# Side-chain replacements in a minibinder designed against RutB

The site considered here, on the bacterial peroxyureidoacrylate/ureidoacrylate amidohydrolase RutB, posed a mixed chemical problem. Glycines left stretches of backbone exposed beside small hydrophobic patches and acidic side chains, so a 69-residue minibinder had to cover shallow surfaces while accommodating charge. All structures and outcomes were model predictions, and experiments might show different effects.

Target sequence: MADTLTLDPTTTALVLIEFQNEFTSDGGVLHDAVAEVMDKTGMLANTVALVDRARAAGVTIMHAPITFAAGYGELTRHPYGILKGVVDGNAFVKDSWGATIVDDLTPADGDIVVEGKRGLDTFASTNLDFILRSKGITTIILAGFLTNCCVESTMRSGYENGYRVITLTDCTAATSVAEHDNAISFDYPMFSEPVESTAVLSAL

Starting binder sequence: RRRRPLTEQERENRLSFLDFLDDLYARNANTPGGREALAAYRRALAAFFGTLDEDSPLYRALRRRRRRR

A model of the two together, with the target as the first chain:
Amino acid sequence: MADTLTLDPTTTALVLIEFQNEFTSDGGVLHDAVAEVMDKTGMLANTVALVDRARAAGVTIMHAPITFAAGYGELTRHPYGILKGVVDGNAFVKDSWGATIVDDLTPADGDIVVEGKRGLDTFASTNLDFILRSKGITTIILAGFLTNCCVESTMRSGYENGYRVITLTDCTAATSVAEHDNAISFDYPMFSEPVESTAVLSAL
Amino acid sequence: RRRRPLTEQERENRLSFLDFLDDLYARNANTPGGREALAAYRRALAAFFGTLDEDSPLYRALRRRRRRR
């Protein structure tokens, strides 16, 4: 008998990490890199299907877009790692189409857009933790980009901050199938309850 | 979803990110995991290239960059 996921919607948030045109949409700076995993998992459609049901059930819907001022003055003068790629690609510039949340997931009334994300961990520079604590949220469900980068960093911080963390393995994407599968197989069980979106739908 | 011709700057931005990824994965290619990651990246990129019209400005720009050696 398969285990049943138990959720209390009133203490649960769905955190949609970086569902922005740079990742999701033809012409986005990072889209070419994630398209294969997006197509294989169906992650955008799966997320769209979940969001409406979760909202109707009383789950708090939160978007966590990443944005930067033109010129990236918020970052070190010597970026390295994945944020160097963001700078090199001129990605996620505030008010650009690329930084805009994809039309398919346009925030509804009552949804929250987390402010201040300038790095990979959704907790580090943002108002996320304040909002979660203020609303009595103890469970966070994570979806978005990249499986082994911002989603994983957020998962690890959520775990270390004492949240119950659920990760949606069919609502994330990375720059290759191998990276996506590796993170889900070896990292996600250490810090979260990894499930497919249908398990959440069944629990609502 | 908007479908517009990319500006030259937007094409360069996409190409610069792809160059960044190639460099990132290549730095770690002398480890077993790093070799696998680079191969996975290049396979994904080849699949993407296979979807482009050969006459598109983006396809031609990608071909020029790949011959930069």

Initially, the binder's first helix laid F17 against RutB V29, L30 and G85, and F20 against RutB G81, I82, K84 and G85. Each candidate was made from, and compared with, the best design so far, called the working design.

## The periphery and the end of helix 1

The first candidate carried D23E, at a binder helix 1 position with no stable RutB contact. The predicted effect on binding was favorable. The longer glutamate just reached RutB K84, and binder L6 settled against RutB G27. Charge attraction to the lysine or glutamate's greater helix propensity may have helped. D23E entered the working design.

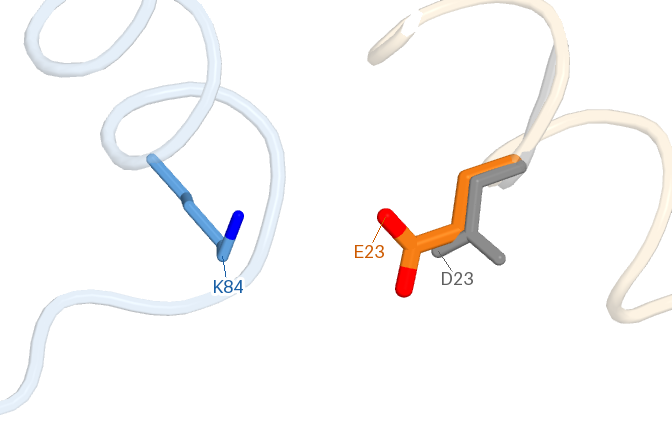
D23E near RutB K84, with the old side chain in gray, the new one in orange and target residues in blue. Each close-up shows one of several predicted models, with close polar atoms joined by dashes; a bond that most other predictions lack is treated as absent in the text.

E36S replaced a glutamate in binder helix 2 that had no lasting contact with RutB. Incorporating it was predicted to reduce affinity, and it was dropped. Serine also stayed clear of the target, although binder R3 gained a hydrogen bond to the RutB D26 backbone. The contacts did not explain the loss; serine's lower helix propensity was one possibility.

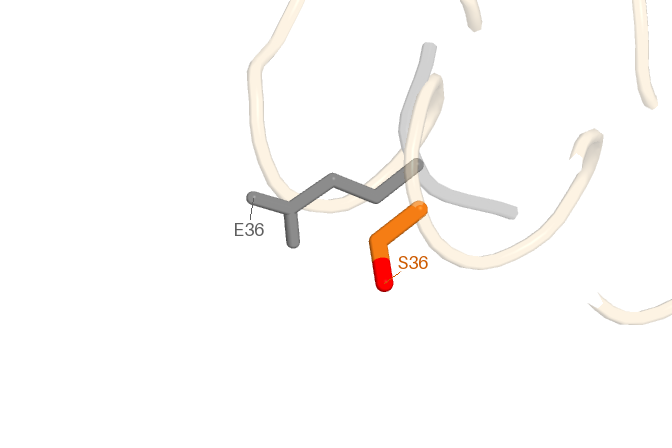
E36S in the binder, with no target residue close enough to be drawn.

Y25R removed a helix 1 tyrosine that hydrogen-bonded to RutB T175 and E179 and rested against the latter. This variant was a far weaker predicted binder than the working design and was discarded. It could not be placed reliably on RutB, suggesting that a complementary charge was no substitute for the rigid ring and its hydroxyl.

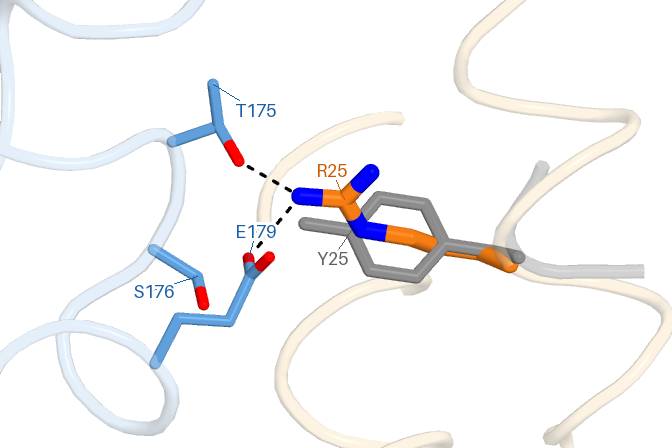
Y25R beside RutB T175, S176 and E179.

## Around the RutB D26–L30 loop and the face of helix 2

R14S+R43A replaced two binder arginines. R14, in helix 1, lay against RutB G27 and formed a salt bridge with D32, whereas R43, in helix 2, had no persistent target contact. The computed effect was strongly favorable, and both replacements were retained. The binder shifted, with S14 grazing RutB G28 and V29 and A43 remaining out of contact. Binder R3 now paired with RutB D32, and binder R1 with RutB D39. The repositioning plausibly contributed, but neither replacement could be credited alone.

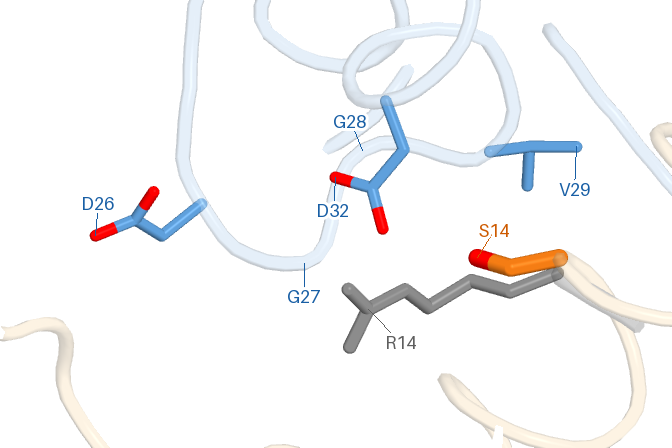
R14S beside RutB D26, G27, G28, V29 and D32.

E10R reversed the charge of a helix 1 residue lying against RutB G27. It was predicted to reduce affinity sharply and was not kept. The arginine formed a salt bridge with RutB E22, hydrogen-bonded to the G27 backbone and met W97, but binder R1 and R3 lost their salt bridges. The new contacts apparently came at the expense of the N-terminal arrangement.

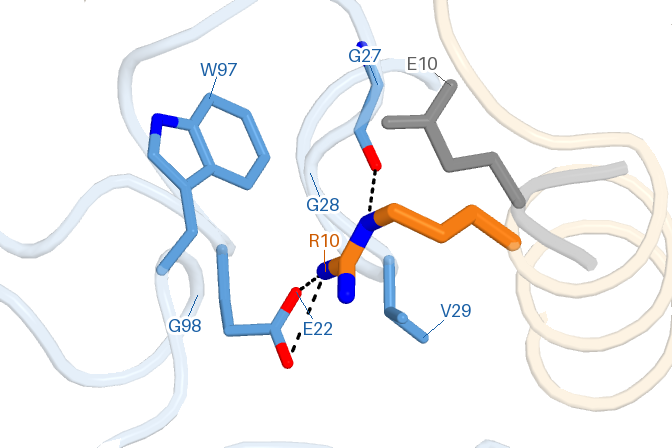
E10R among RutB E22, G27, G28, V29, W97 and G98.

A44S added a hydroxyl to a helix 2 residue nestled against RutB E36 and S176. The variant was a stronger predicted binder and became the working design. Serine preserved both contacts and added a hydrogen bond to the RutB V177 backbone, probably satisfying a polar group with little added bulk.

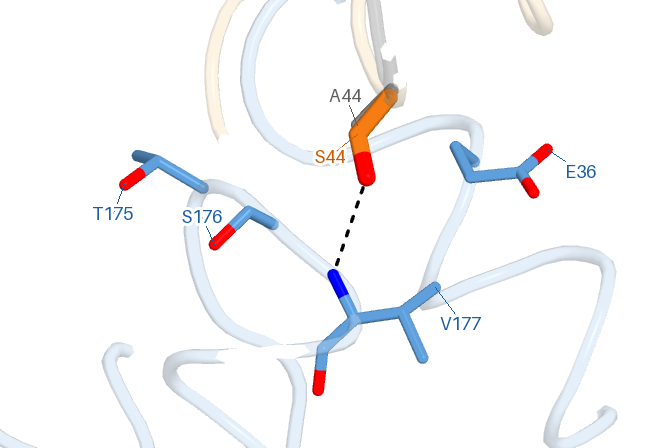
A44S beside RutB E36, T175, S176 and V177.

## The RutB G81–G85 surface and the D32 region

F20W enlarged the helix 1 ring covering RutB G81, K84 and G85. The modelled effect was unfavorable, so phenylalanine stayed. Tryptophan also reached RutB I82, but binder Y41 lost contact with RutB T175, suggesting that the larger ring altered how the binder sat.

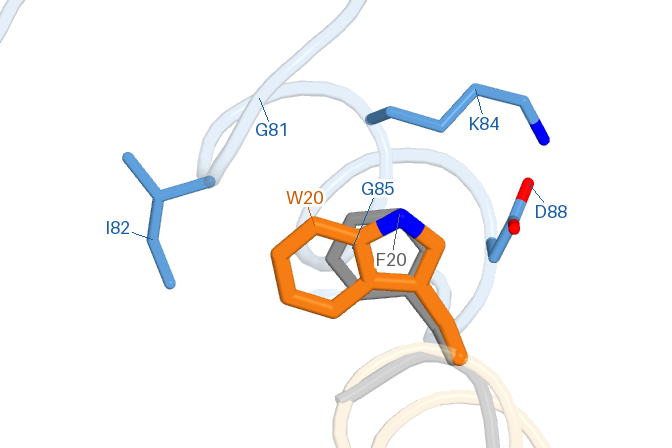
F20W against RutB G81, I82, K84, G85 and D88.

L58F replaced a binder helix 3 leucine that only brushed RutB D32. Incorporating it lowered the predicted affinity, and it was set aside. Phenylalanine made the same marginal contact. Among several changes elsewhere, binder R4 ceased resting on RutB D26 and binder Y41 left RutB T175, so the added bulk may have acted through the binder's own packing.

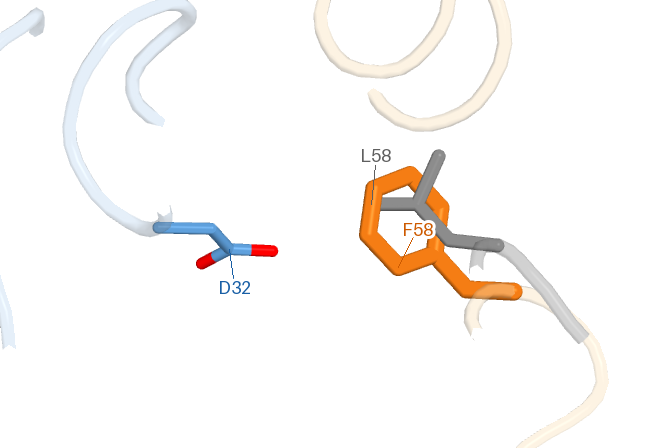
L58F near RutB D32.

S14K restored a positive charge where the binder's serine skimmed RutB G27, G28 and V29. This variant was predicted to bind about as well as the working design, which kept serine. Lysine formed a salt bridge with RutB D32 and hydrogen bonds to the D26 and G28 backbone. However, binder E10 left RutB G27 and binder R4 rearranged at RutB D26, so gains and losses may have cancelled.

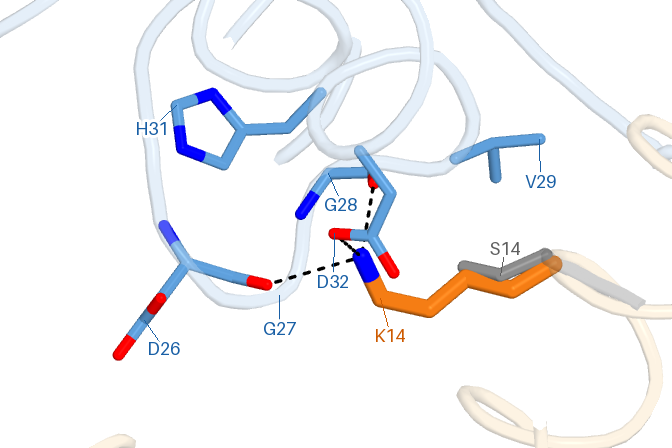
S14K beside RutB D26, G27, G28, V29, H31 and D32.

E10H replaced the binder glutamate adjoining RutB G27. The predicted effect was strongly unfavorable, and it was rejected. Histidine made only glancing contact with G27, while binder R3 lost its salt bridge to RutB D32 and binder R4 its hold on RutB D26. As with E10R, removing the glutamate seemed to unsettle the arginine-rich N-terminus.

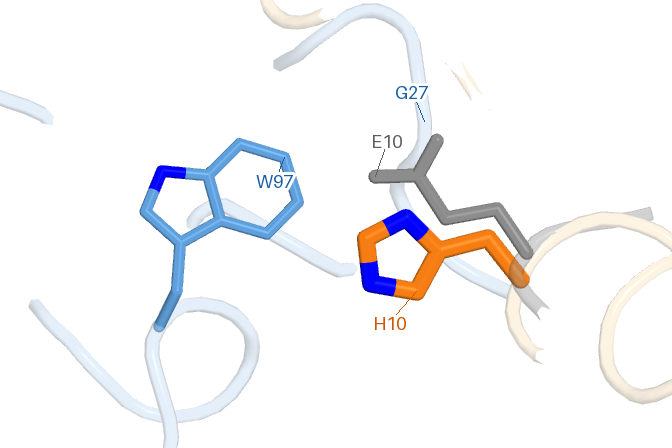
E10H near RutB G27 and W97.

F20W+E36S combined replacements of the binder ring over RutB G81, K84 and G85 and the noncontacting helix 2 glutamate. The pair was predicted to reduce affinity and was not adopted. W20 again reached RutB I82, and S36 again made no stable contact. Each had been unfavorable alone, and combining them offered no rescue.

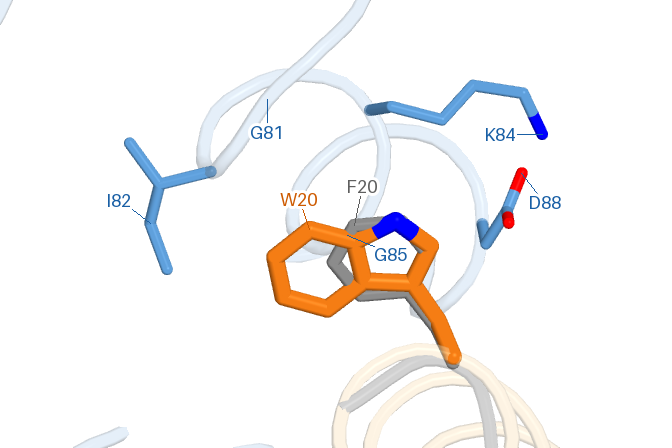
F20W in the double variant, against RutB G81, I82, K84, G85 and D88.

## The aromatic face and its neighbors

Y25V put a small, branched side chain in place of the binder tyrosine bonded to RutB T175 and E179. The variant was a much weaker predicted binder and was discarded. No dependable binding arrangement emerged. Valine, like arginine, lacked the phenolic group that probably secured this end of helix 1.

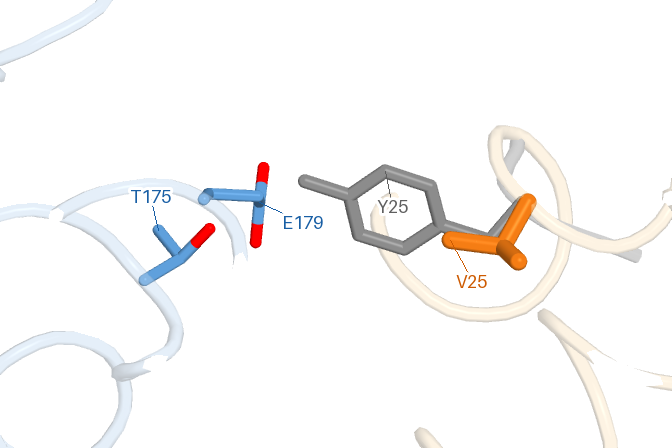
Y25V near RutB T175 and E179.

F17W enlarged the helix 1 residue seated on RutB V29, L30, I82 and G85. The computed effect was unfavorable, and F17 remained. Tryptophan kept those neighbors and added RutB V86, while binder R1, S16 and L45 gained target contacts. These changes did not account for the decline, although the patch may already have been well filled by phenylalanine.

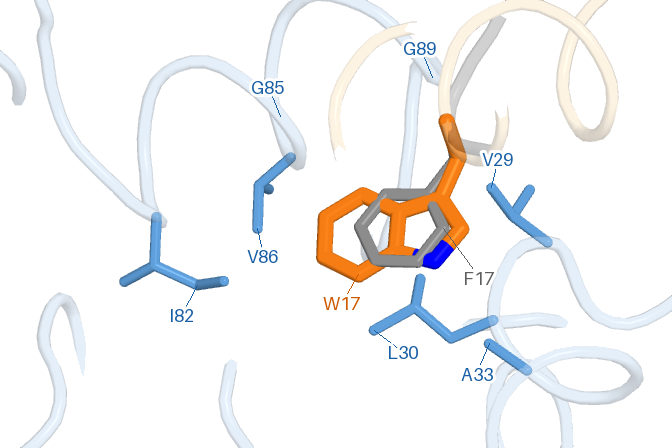
F17W among RutB V29, L30, A33, I82, G85, V86 and G89.

Y41W replaced the helix 2 tyrosine resting on RutB T175. Incorporating it was predicted to lower affinity greatly, so tyrosine was kept. The indole touched both T175 and A33, and binder S44 switched from packing against RutB E36 to hydrogen-bonding with it. Crowding was possible, but the contacts did not explain so large a loss.

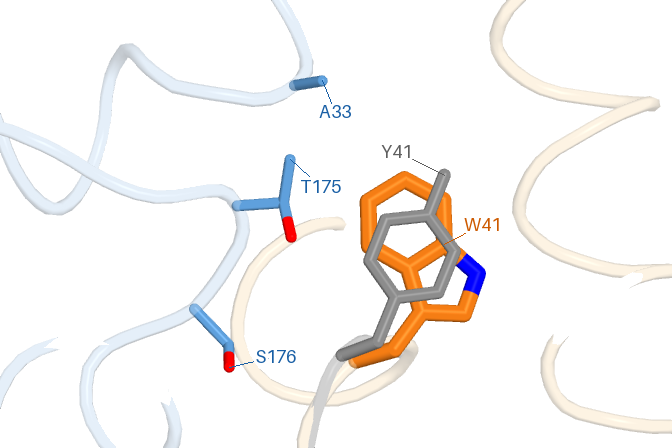
Y41W beside RutB A33, T175 and S176.

F20I exchanged the binder ring over RutB G81, K84 and G85 for a branched aliphatic group. This variant was a far weaker predicted binder and was dropped. Isoleucine gave up G81 for D88, and binder S44 lost its hydrogen bond to RutB V177. Together with F20W, this suggested that the glycine-rich surface suited a flat ring of phenylalanine's size.

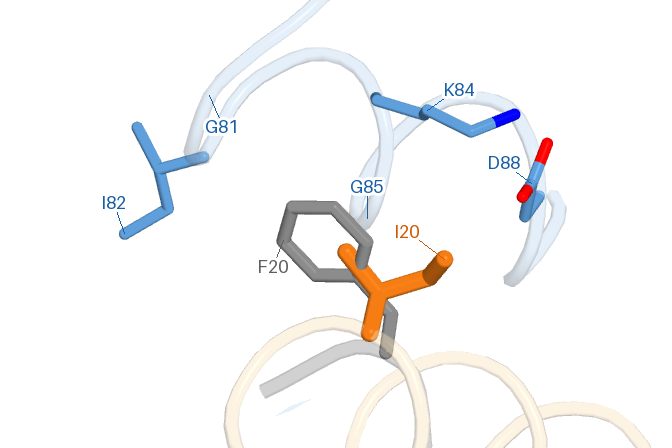
F20I against RutB G81, I82, K84, G85 and D88.

R4T+F20I changed that same phenylalanine together with an N-terminal arginine that lay against RutB D26 and hydrogen-bonded to its backbone. The predicted effect was strongly unfavorable, and neither replacement was retained. The binder's placement became uncertain. Because F20I alone had been very damaging, the contribution of R4T remained unclear.

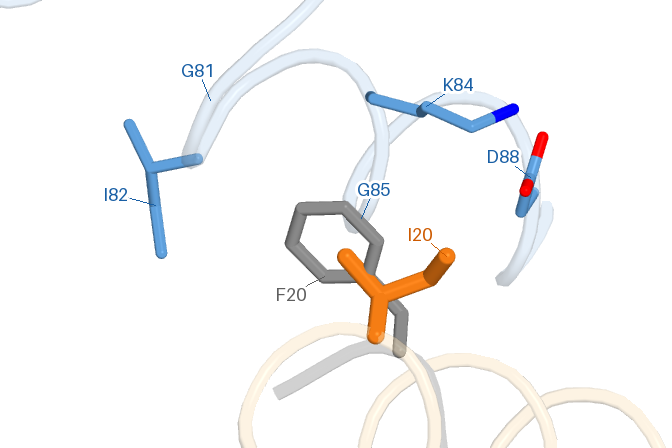
F20I in the double variant, near RutB G81, I82, K84, G85 and D88.

N13Y introduced a ring where a helix 1 asparagine met RutB G89. It was predicted to reduce affinity substantially and was rejected. Tyrosine extended to RutB N90, but binder F17, F20 and Y41 lost contact with RutB I82, G81 and T175, respectively. The added bulk probably displaced the existing aromatic contacts.

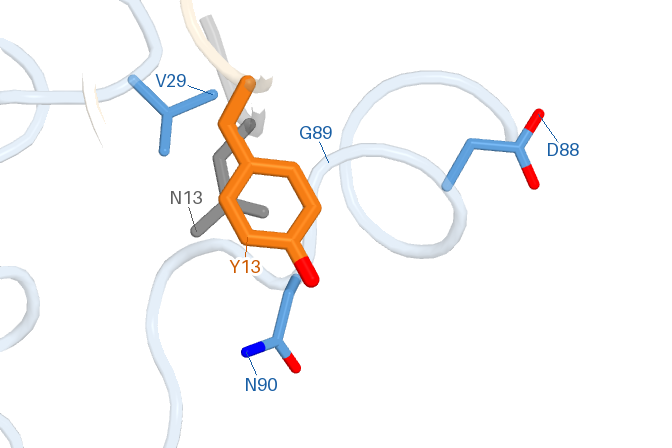
N13Y near RutB V29, D88, G89 and N90.

## The resulting interface

The best design carried R14S+D23E+R43A+A44S. It was predicted to bind far better than the starting design, with a confidently modelled interface.

Final binder sequence: RRRRPLTEQERENSLSFLDFLDELYARNANTPGGREALAAYRASLAAFFGTLDEDSPLYRALRRRRRRR

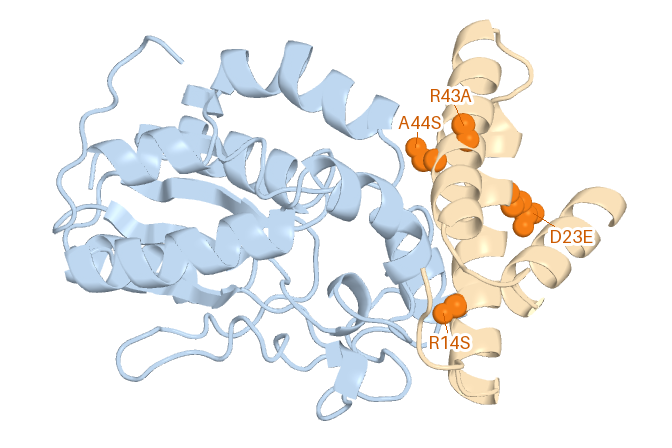
The final complex, with RutB in pale blue, the binder in pale orange and side chains that differ from the start as orange spheres.

The predictions favored phenylalanine at binder positions 17 and 20, covering RutB V29, L30 and the G81–G85 surface, and tyrosine at 25, hydrogen-bonded to RutB T175 and E179. On helix 2, they favored tyrosine at 41 against RutB T175 and a small hydroxyl at 44 reaching the RutB V177 backbone. Binder L18, L21, F48 and F49 supplied further packing but were not varied.

Near the RutB loop, the models preferred glutamate at binder position 10 and the compact asparagine at 13, with binder R3 and R4 engaging RutB D32 and D26. Position 14 accepted serine or lysine, and glutamate was preferred at peripheral positions 23 and 36. The predictions argued against losing the rings at 20 or 25, enlarging residues 13, 17, 20, 41 or 58, and adding local contacts at the expense of established ones.